# Mutating a minibinder against ribosome-binding factor A

The starting design was a 94-residue minibinder that lay against its target with one helix and a neighbouring strand. The target was ribosome-binding factor A from Verrucomicrobiota, a bacterial protein that helps the small ribosomal subunit mature.

Target sequence: MQSLRHQRVRELIKRESGDLLRSHLPLESFGLVSVHEVFVSGDLKHAKVLLGHVGKVEQRSKAEGYLQQHRGTLQQEMSHRVQLKYSPLVRFTFDDSIAMGNNVLDIIEEIEQSGDLET

Starting design: EKIVEISLNFYYDDDGLENFTVDFDLNGRDTELTVEEISPGIYTLTMRATLPSGSDAASIKRFYRFFLRFLRLFKAYLDDDVDFDLNDIRIRVN

Here is the predicted structure of the unmutated complex.
Amino acid sequence: MQSLRHQRVRELIKRESGDLLRSHLPLESFGLVSVHEVFVSGDLKHAKVLLGHVGKVEQRSKAEGYLQQHRGTLQQEMSHRVQLKYSPLVRFTFDDSIAMGNNVLDIIEEIEQSGDLET
Amino acid sequence: EKIVEISLNFYYDDDGLENFTVDFDLNGRDTELTVEEISPGIYTLTMRATLPSGSDAASIKRFYRFFLRFLRLFKAYLDDDVDFDLNDIRIRVN
Repeated sequence: MQSLRHQRVRELIKRESGDLLRSHLPLESFGLVSVHEVFVSGDLKHAKVLLGHVGKVEQRSKAEGYLQQHRGTLQQEMSHRVQLKYSPLVRFTFDDSIAMGNNVLDIIEEIEQSGDLET
Repeated sequence: EKIVEISLNFYYDDDGLENFTVDFDLNGRDTELTVEEISPGIYTLTMRATLPSGSDAASIKRFYRFFLRFLRLFKAYLDDDVDFDLNDIRIRVN
């Protein structure tokens, strides 16, 4: 069971990561990069930021290379943005495997019943 | 071949969202995503792809499922400052 502090840190990292990546990875150059999920360790010393990407394969590779090349700078900026008693080590990882919830299936069934979807 | 277009209007009250187009490959199909302001603060999000004629309903369901996944990512991209009304999604097959 996660504490309220743990939840607040996760939400702060999610917001600040989104802002940071939008400034470093402009959409026209890198495609759309969005923070999908954040996992924070129990001791609050490590955070994993899962990223989604929409764009060309070249743009995805360019974004991955940027994150690798600028890892230290991004960590320093995150540490300044996230002013906690312990600044967590933040890692950015692209993950396209995270699926949407089952609510999607209910919407699809509604569309099929309405007849809006044609073949 | 068929052209499938999924679109949704949404309200967004931040001056930082500019019109854009993103092209990408989705399961071997050239796919286009467009966001365009149609009146002050009202935008249309459109995703368009060409589907093979032999896989109609299942292919459209997969494309729609991807569109919904994209809406979640796009809402996060907009700092959760947007509400998408899924009842307003329109699908057009040409």

On the binder's second strand, F20, V22 and F24 covered a largely hydrophobic patch formed by target L27, L32, V54 and G55. From the helix, binder F70 and F74 joined this cluster, while L73 and Y77 each hydrogen-bonded to target S34 through a backbone group. Just beyond the helix, binder D79 formed a salt bridge with target R22, though it also lay near the like charge of target D19. Binder I60, K61, Y64, R65, R69 and I91 touched the target's C-terminal stretch, from M100 to L117.

All structures were computed, and each mutation's effect was inferred from the predicted interface rather than measured. Every trial was made on, and compared with, the best design so far, called the parent.

## Trial 1: L71→F

The predicted effect of L71→F was strongly negative. Binder L71 sat in the helix without any lasting contact with the target, and the variant could not be placed on the target with confidence. The contacts do not explain this, though a bulkier ring might have disturbed the binder's own packing.

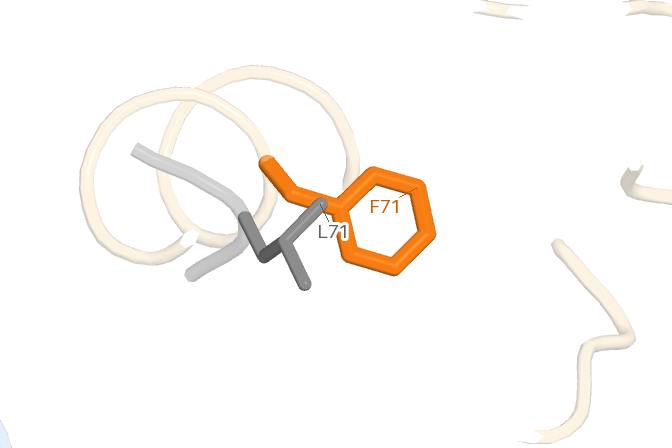
Binder L71→F, with the old side chain in gray and the new one in orange; target residues, blue in these close-ups, are too distant to appear. Throughout, dashed lines are the polar contacts of just the one model drawn; only those that persist from model to model count as bonds in the text.

## Trial 2: F20→L

With F20→L, the design was predicted to bind worse. In the parent, the phenylalanine reached from the second strand to target L27 and L32, whereas the variant had no reliable binding arrangement. Leucine is also hydrophobic, but it is smaller and lacks a flat face, so it may have covered the two target leucines less completely.

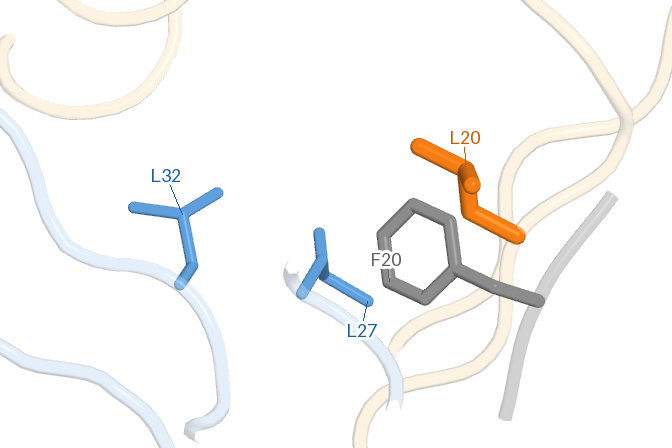
Binder F20→L beside target L27 and L32.

## Trial 3: L73→Q

L73→Q had a large negative predicted effect. Binder L73 had rested against S34, H36 and G52 on the target's sheet, and with glutamine the placement of the binder became uncertain. A glycine leaves room on a sheet for a neighbour's side chain. Leucine could fill that room with hydrocarbon, while glutamine would bring an amide that is costly to bury without hydrogen-bond partners.

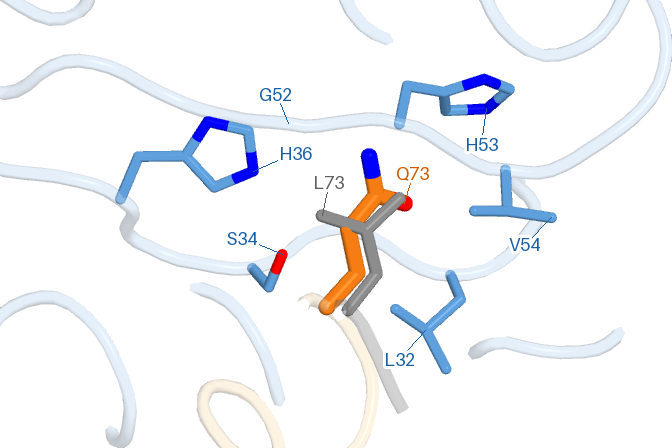
Binder L73→Q with target L32, S34, H36, G52, H53 and V54.

## Trial 4: F20→R

The F20→R variant was predicted to bind much worse. The ring's contacts with target L27 and L32 gave way to a complex with no dependable geometry. Although the acidic target E28 was nearby, the site itself was greasy, and a charged, flexible side chain was probably a poor cover for it.

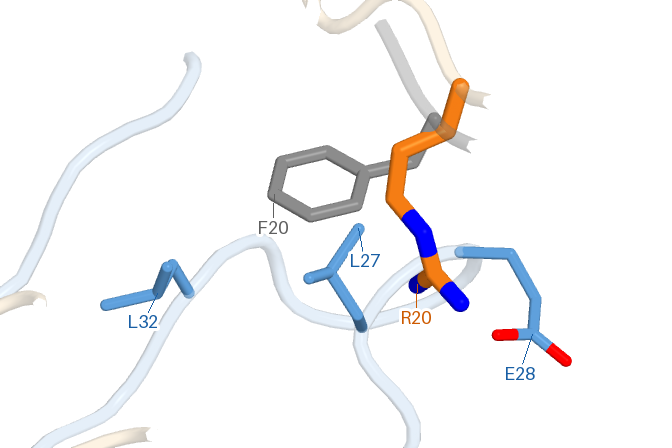
Binder F20→R, laid onto the parent's pose, near target L27, E28 and L32.

## Trial 5: L73→E

For L73→E, the predicted effect was strongly negative. The leucine's fit against target S34, H36 and G52 was not replaced by any trustworthy arrangement. Removing a carboxylate from water usually costs even more than removing an amide, so this result agreed with the idea that the site favored a nonpolar side chain.

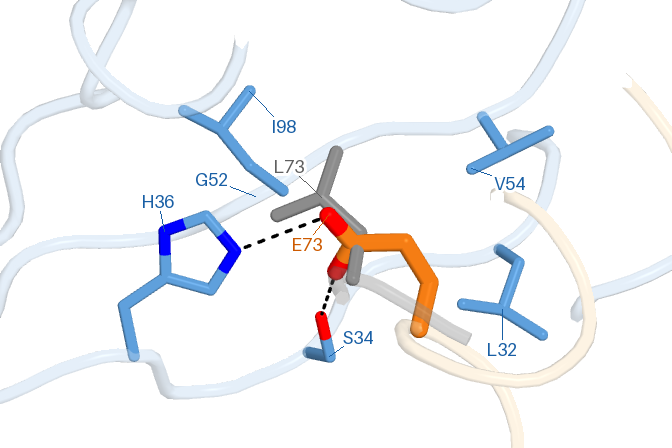
Binder L73→E among target L32, S34, H36, G52, V54 and I98.

## Trial 6: F20→H

F20→H left the design predicted to bind far worse, and its position on the target was unresolved. Histidine kept a flat ring at the position that had faced target L27 and L32, but a smaller and more polar one. Together with the leucine and arginine results, this suggested that both size and hydrophobicity mattered here.

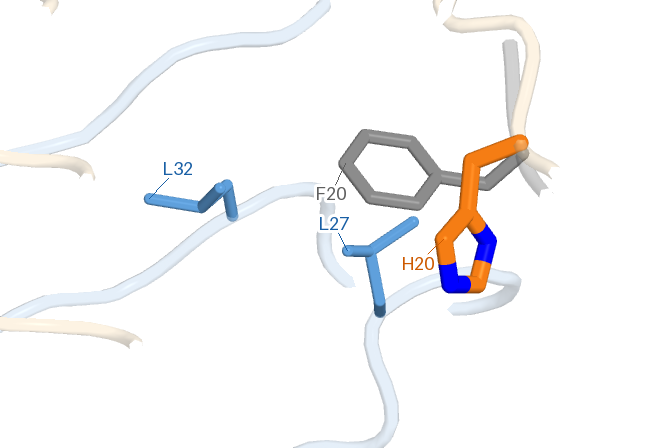
Binder F20→H, superimposed on the parent's pose, with target L27 and L32.

## Trial 7: L73→T

A large negative effect was predicted for L73→T. No convincing complex emerged to replace the one in which leucine met target S34, H36 and G52. Threonine is shorter, carries a hydroxyl and branches next to the backbone, which helices tolerate poorly. Any of these features could have spoiled the fit.

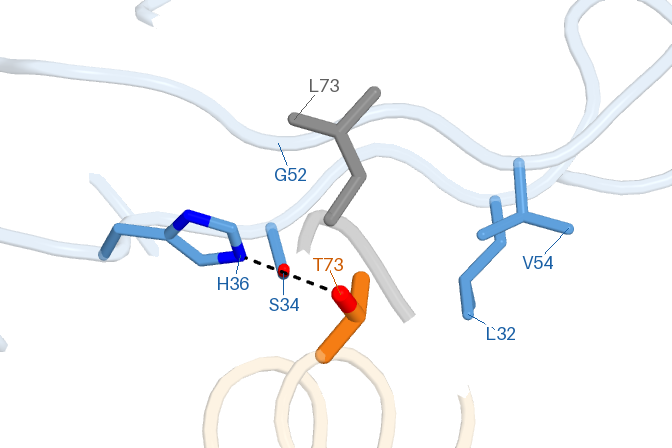
Binder L73→T facing target L32, S34, H36, G52 and V54.

## Trial 8: R65→H

The predicted effect of R65→H was essentially neutral, and the parent was retained. In the binder's helix, R65 had leaned on target V104. The histidine instead met target G101 and N102 and hydrogen-bonded to the backbone of N102. Elsewhere, binder L73 gained contact with target I98, while binder I60 lost target L117. These gains and losses may have cancelled, so a new hydrogen bond alone was no evidence of improvement.

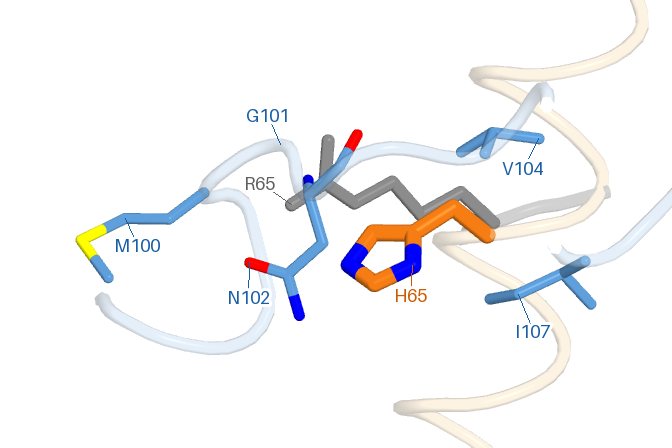
Binder R65→H near target M100, G101, N102, V104 and I107.

## Trial 9: A58→R

With A58→R, the design was predicted to bind better, and it became the new parent. Neither the alanine nor the arginine, early in the binder's helix, held a steady contact with the target, but the binder settled into a different position. The contacts do not account for the gain. Long-range attraction to the target's acidic C-terminal region was one possibility, although no salt bridge from R58 appeared.

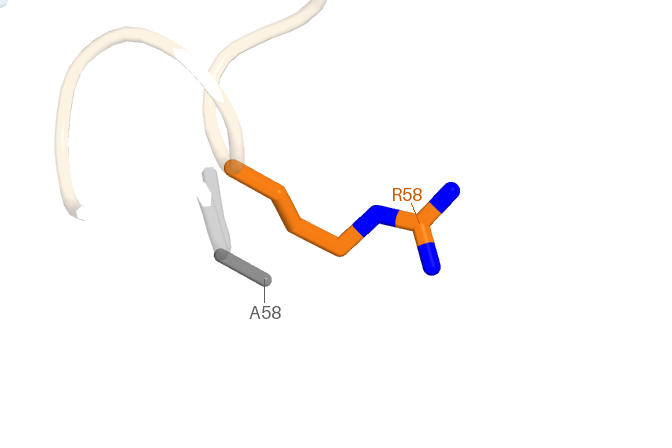
Binder A58→R, with no target residue near enough to be drawn.

## Trial 10: F20→W/F70→E/R72→W

The combination F20→W/F70→E/R72→W had a strongly negative predicted effect. In the parent, binder F20 lay against target L27, binder F70 covered target L32 and V54, and binder R72 only grazed target H36. The variant could not be positioned reliably. Putting a charge into the hydrophobic cluster at position 70 was a plausible cause, but either bulky tryptophan could also have contributed.

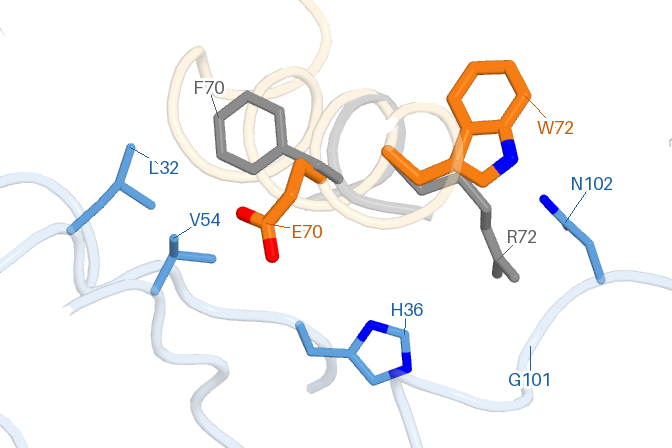
Binder R72→W and F70→E, laid onto the parent's pose, with target L32, H36, V54, G101 and N102.

## Trial 11: L73→M

The L73→M variant was predicted to bind worse. In this parent, the leucine touched target L32, S34, G52 and I98. Methionine kept L32, S34, G52 and the backbone hydrogen bond to S34, but exchanged I98 for target H53 and V54 as the binder moved. Unlike the polar replacements, it still gave a defined complex. Its longer, more flexible chain may simply have fitted less snugly than leucine's compact fork.

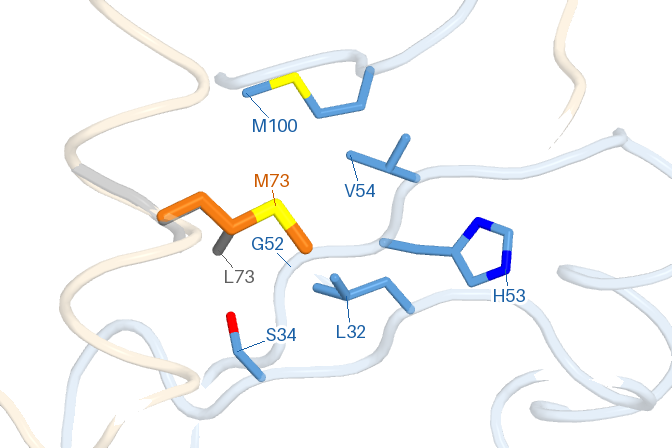
Binder L73→M, with the parent laid onto the new pose, beside target L32, S34, G52, H53, V54 and M100.

## Trial 12: A76→Q

For A76→Q, the predicted effect was negative. Binder A76, late in the helix, had only brushed target S34 and V35. Glutamine reached target H36, lying against it and hydrogen-bonding to both its side chain and its backbone. The added contacts do not explain the decline, though such bonds may fail to repay the cost of immobilizing a flexible side chain and stripping away its water.

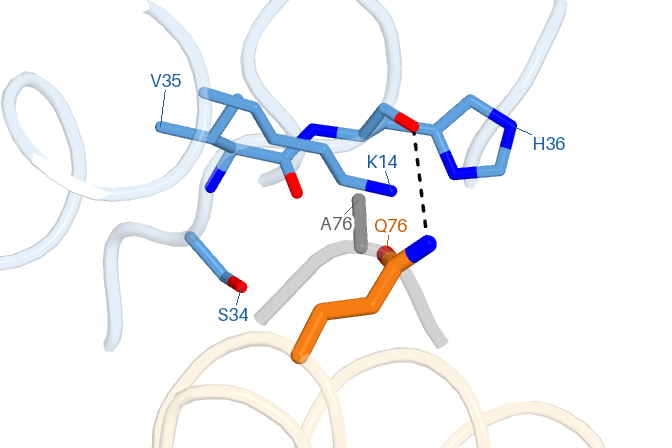
Binder A76→Q with target K14, S34, V35 and H36.

## Trial 13: D14→P/R65→N/R69→Y

Together, D14→P/R65→N/R69→Y had a positive predicted effect, and all three mutations passed into the new parent. Binder position 14, in a loop, stayed clear of the target. In the helix, R65 had by now no stable contact, and its asparagine replacement just reached target L105. Binder R69 had skimmed target I98, G101 and N102, whereas Y69 rested firmly on I98.

The binder also repositioned, and its Y77 stopped packing against target S34. An aromatic ring on an isoleucine offered a reasonable explanation for the gain, but no variant separated it from the other two mutations.

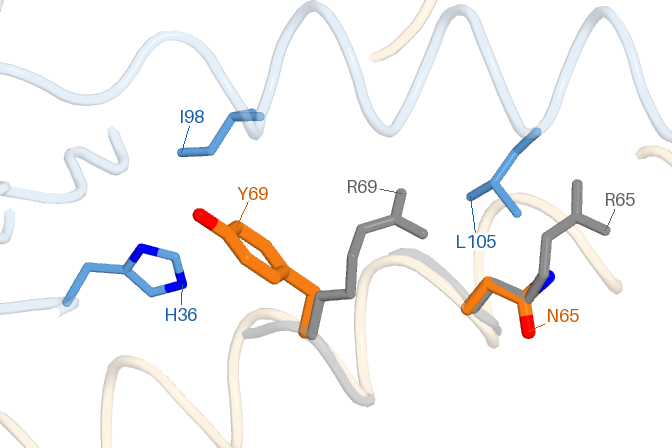
Binder R69→Y and R65→N, with the earlier binder laid onto the new pose, near target H36, I98 and L105.

## Trial 14: R58→Y/Y69→T/F74→M

The design carrying R58→Y/Y69→T/F74→M was predicted to bind much worse, and no credible docking remained. In the parent, binder R58 made glancing contact with target E109, Y69 covered target I98, and F74 sat on target L32. The mutations removed a positive charge near an acidic stretch and took two aromatic rings out of the interface. Each loss could have mattered, and their shares could not be told apart.

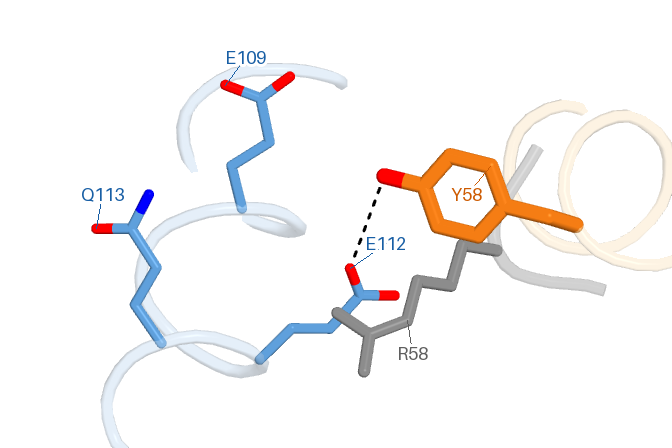
Binder R58→Y near target E109, E112 and Q113.

## Trial 15: D23→E/A76→Q/V82→P

The predicted effect of D23→E/A76→Q/V82→P was negative. On the binder's second strand, D23 had lightly touched target G55, K56 and Q59, and glutamate kept only the faint contacts with G55 and K56. Binder loop position 82 remained off the interface. Where A76 had skirted target R22, S34 and V35, glutamine now lay against target K14 and hydrogen-bonded to it, with the binder displaced. The decline matched that of A76→Q alone in direction, although the other mutations may have played a part.

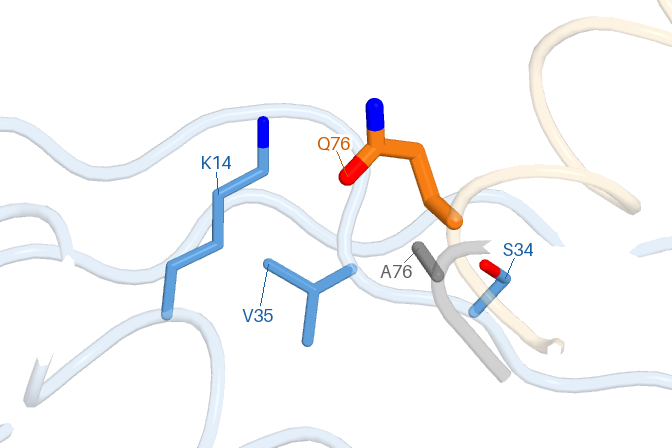
Binder A76→Q beside target K14, S34 and V35.

## Trial 16: V22→I

V22→I gave a design predicted to bind better, which took over as the parent. This residue, on the binder's second strand, contacted target L27 and V54 both before and after. Isoleucine keeps the branching that suits valine to a strand and adds one carbon. It probably filled the existing hydrophobic site a little more fully without needing new partners.

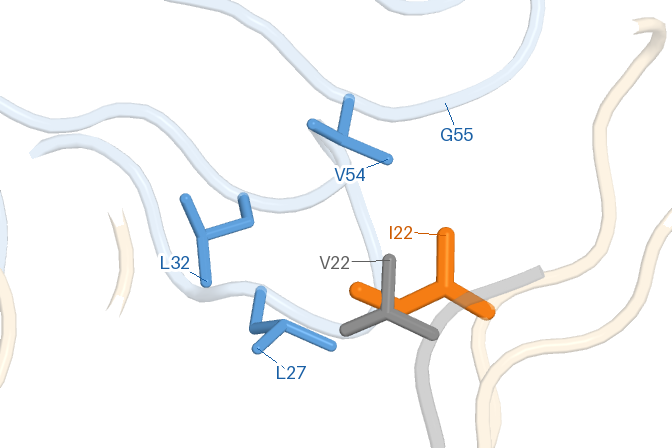
Binder V22→I with target L27, L32, V54 and G55.

## Trial 17: L73→M

On this parent, L73→M had a negative predicted effect. The leucine had sat against target S34 and G52. Methionine preserved the backbone hydrogen bond to S34 but spread across target H36, G52, H53 and V54, and the binder moved. The same direction of effect in two backgrounds strengthened the inference that shape mattered here more than reach.

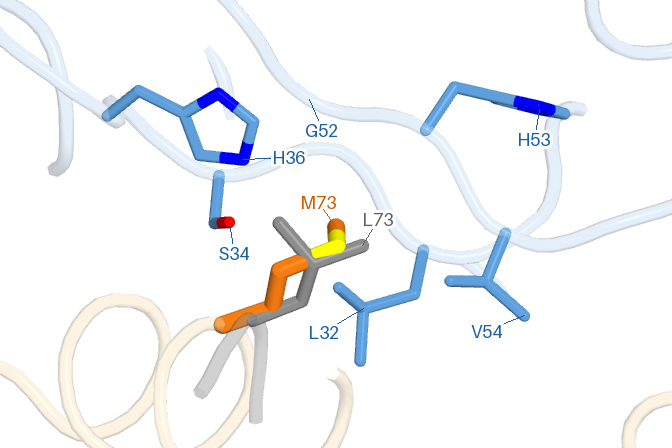
Binder L73→M among target L32, S34, H36, G52, H53 and V54.

## Trial 18: N65→R/L73→M/A76→Q

With N65→R/L73→M/A76→Q, the design was predicted to bind worse. Binder N65 had only approached target L105 and I108, while arginine made solid contact with L105. Methionine added target L32, H53 and V54 to the leucine's partners, S34 and G52. Glutamine replaced the alanine's light contacts with a hydrogen bond to the backbone of target H36, and binder Y69 also bonded to H36 in the altered arrangement.

The interface thus looked richer without being favored. L73→M and A76→Q had each been unfavorable alone, so the result said little about arginine at position 65.

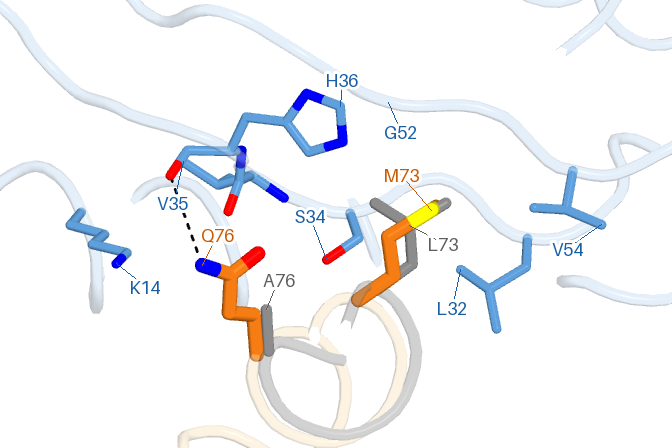
Binder L73→M and A76→Q with target K14, L32, S34, V35, H36, G52 and V54.

## Trial 19: L73→K

For L73→K, the predicted effect was large and negative. The leucine's seat on target S34 and G52 gave way to an ill-defined complex. Lysine has a long hydrocarbon stem, but its charged tip would be hard to accommodate against this part of the sheet. A positive charge appeared no more welcome than glutamate's negative one.

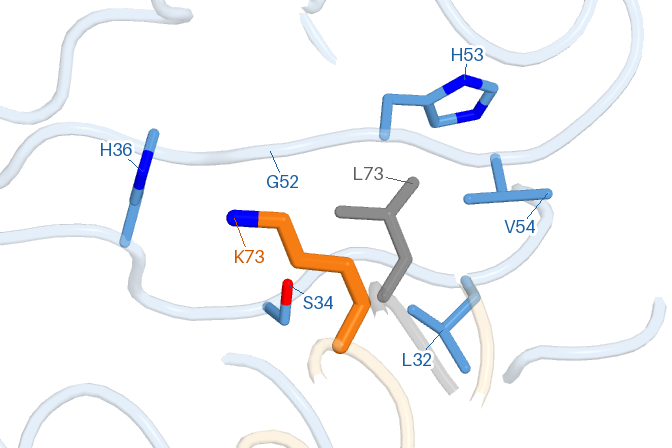
Binder L73→K facing target L32, S34, H36, G52, H53 and V54.

## The final design

The best design overall came from trial 16 and carried D14→P/V22→I/A58→R/R65→N/R69→Y. It was predicted to bind far better than the starting design, with a confidently modelled interface.

Final design: EKIVEISLNFYYDPDGLENFTIDFDLNGRDTELTVEEISPGIYTLTMRATLPSGSDARSIKRFYNFFLYFLRLFKAYLDDDVDFDLNDIRIRVN

The central hydrophobic cluster persisted, with binder F66 now also meeting target V54. Binder Y69 lay on target I98 and V104, while the starting contacts of binder I60, K61, Y64 and I91 were no longer part of the main interface.

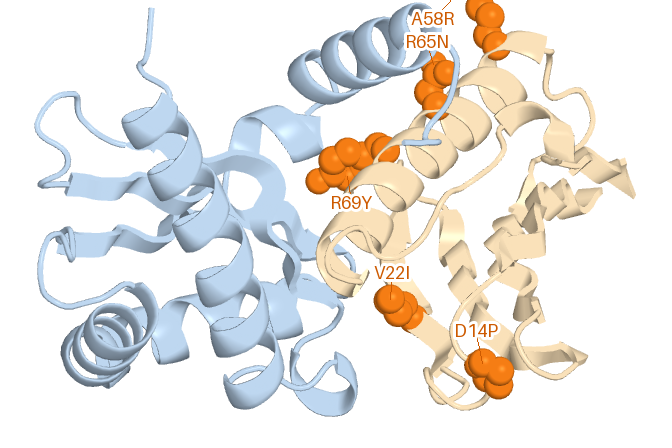
The final complex, with the target in pale blue, the binder in pale orange and the side chains that differ from the start as orange spheres.

## What this target wants from a binder

The predictions favored close hydrophobic coverage of target L27, L32 and V54, supplied by binder F20, I22, F24, F66, F70, F74 and Y77. Phenylalanine was preferred at position 20 over smaller or more polar side chains, and isoleucine over valine at position 22. Over target S34 and G52, binder position 73 favored leucine, with methionine predicted to bind worse and polar or charged residues far worse. Tyrosine at position 69 appeared to suit target I98 and V104, though it was never tested alone.

The modelled polar anchors were the backbone hydrogen bonds from binder L73 to target S34 and from binder Y77 to target R22 and S34, along with the salt bridge between binder D79 and target R22. Like charges remained close at binder E18 and target E28, and at binder D79 and target D19, but relieving them was not tried. Away from the main contacts, arginine was favored over alanine at binder position 58, and leucine over phenylalanine at 71.

The predictions argued against putting polar or charged groups into the hydrophobic center, and against replacing the small binder A76 with glutamine. Extra contacts at the rim did not reliably help, whereas a modest enlargement within an existing hydrophobic contact was predicted to improve binding.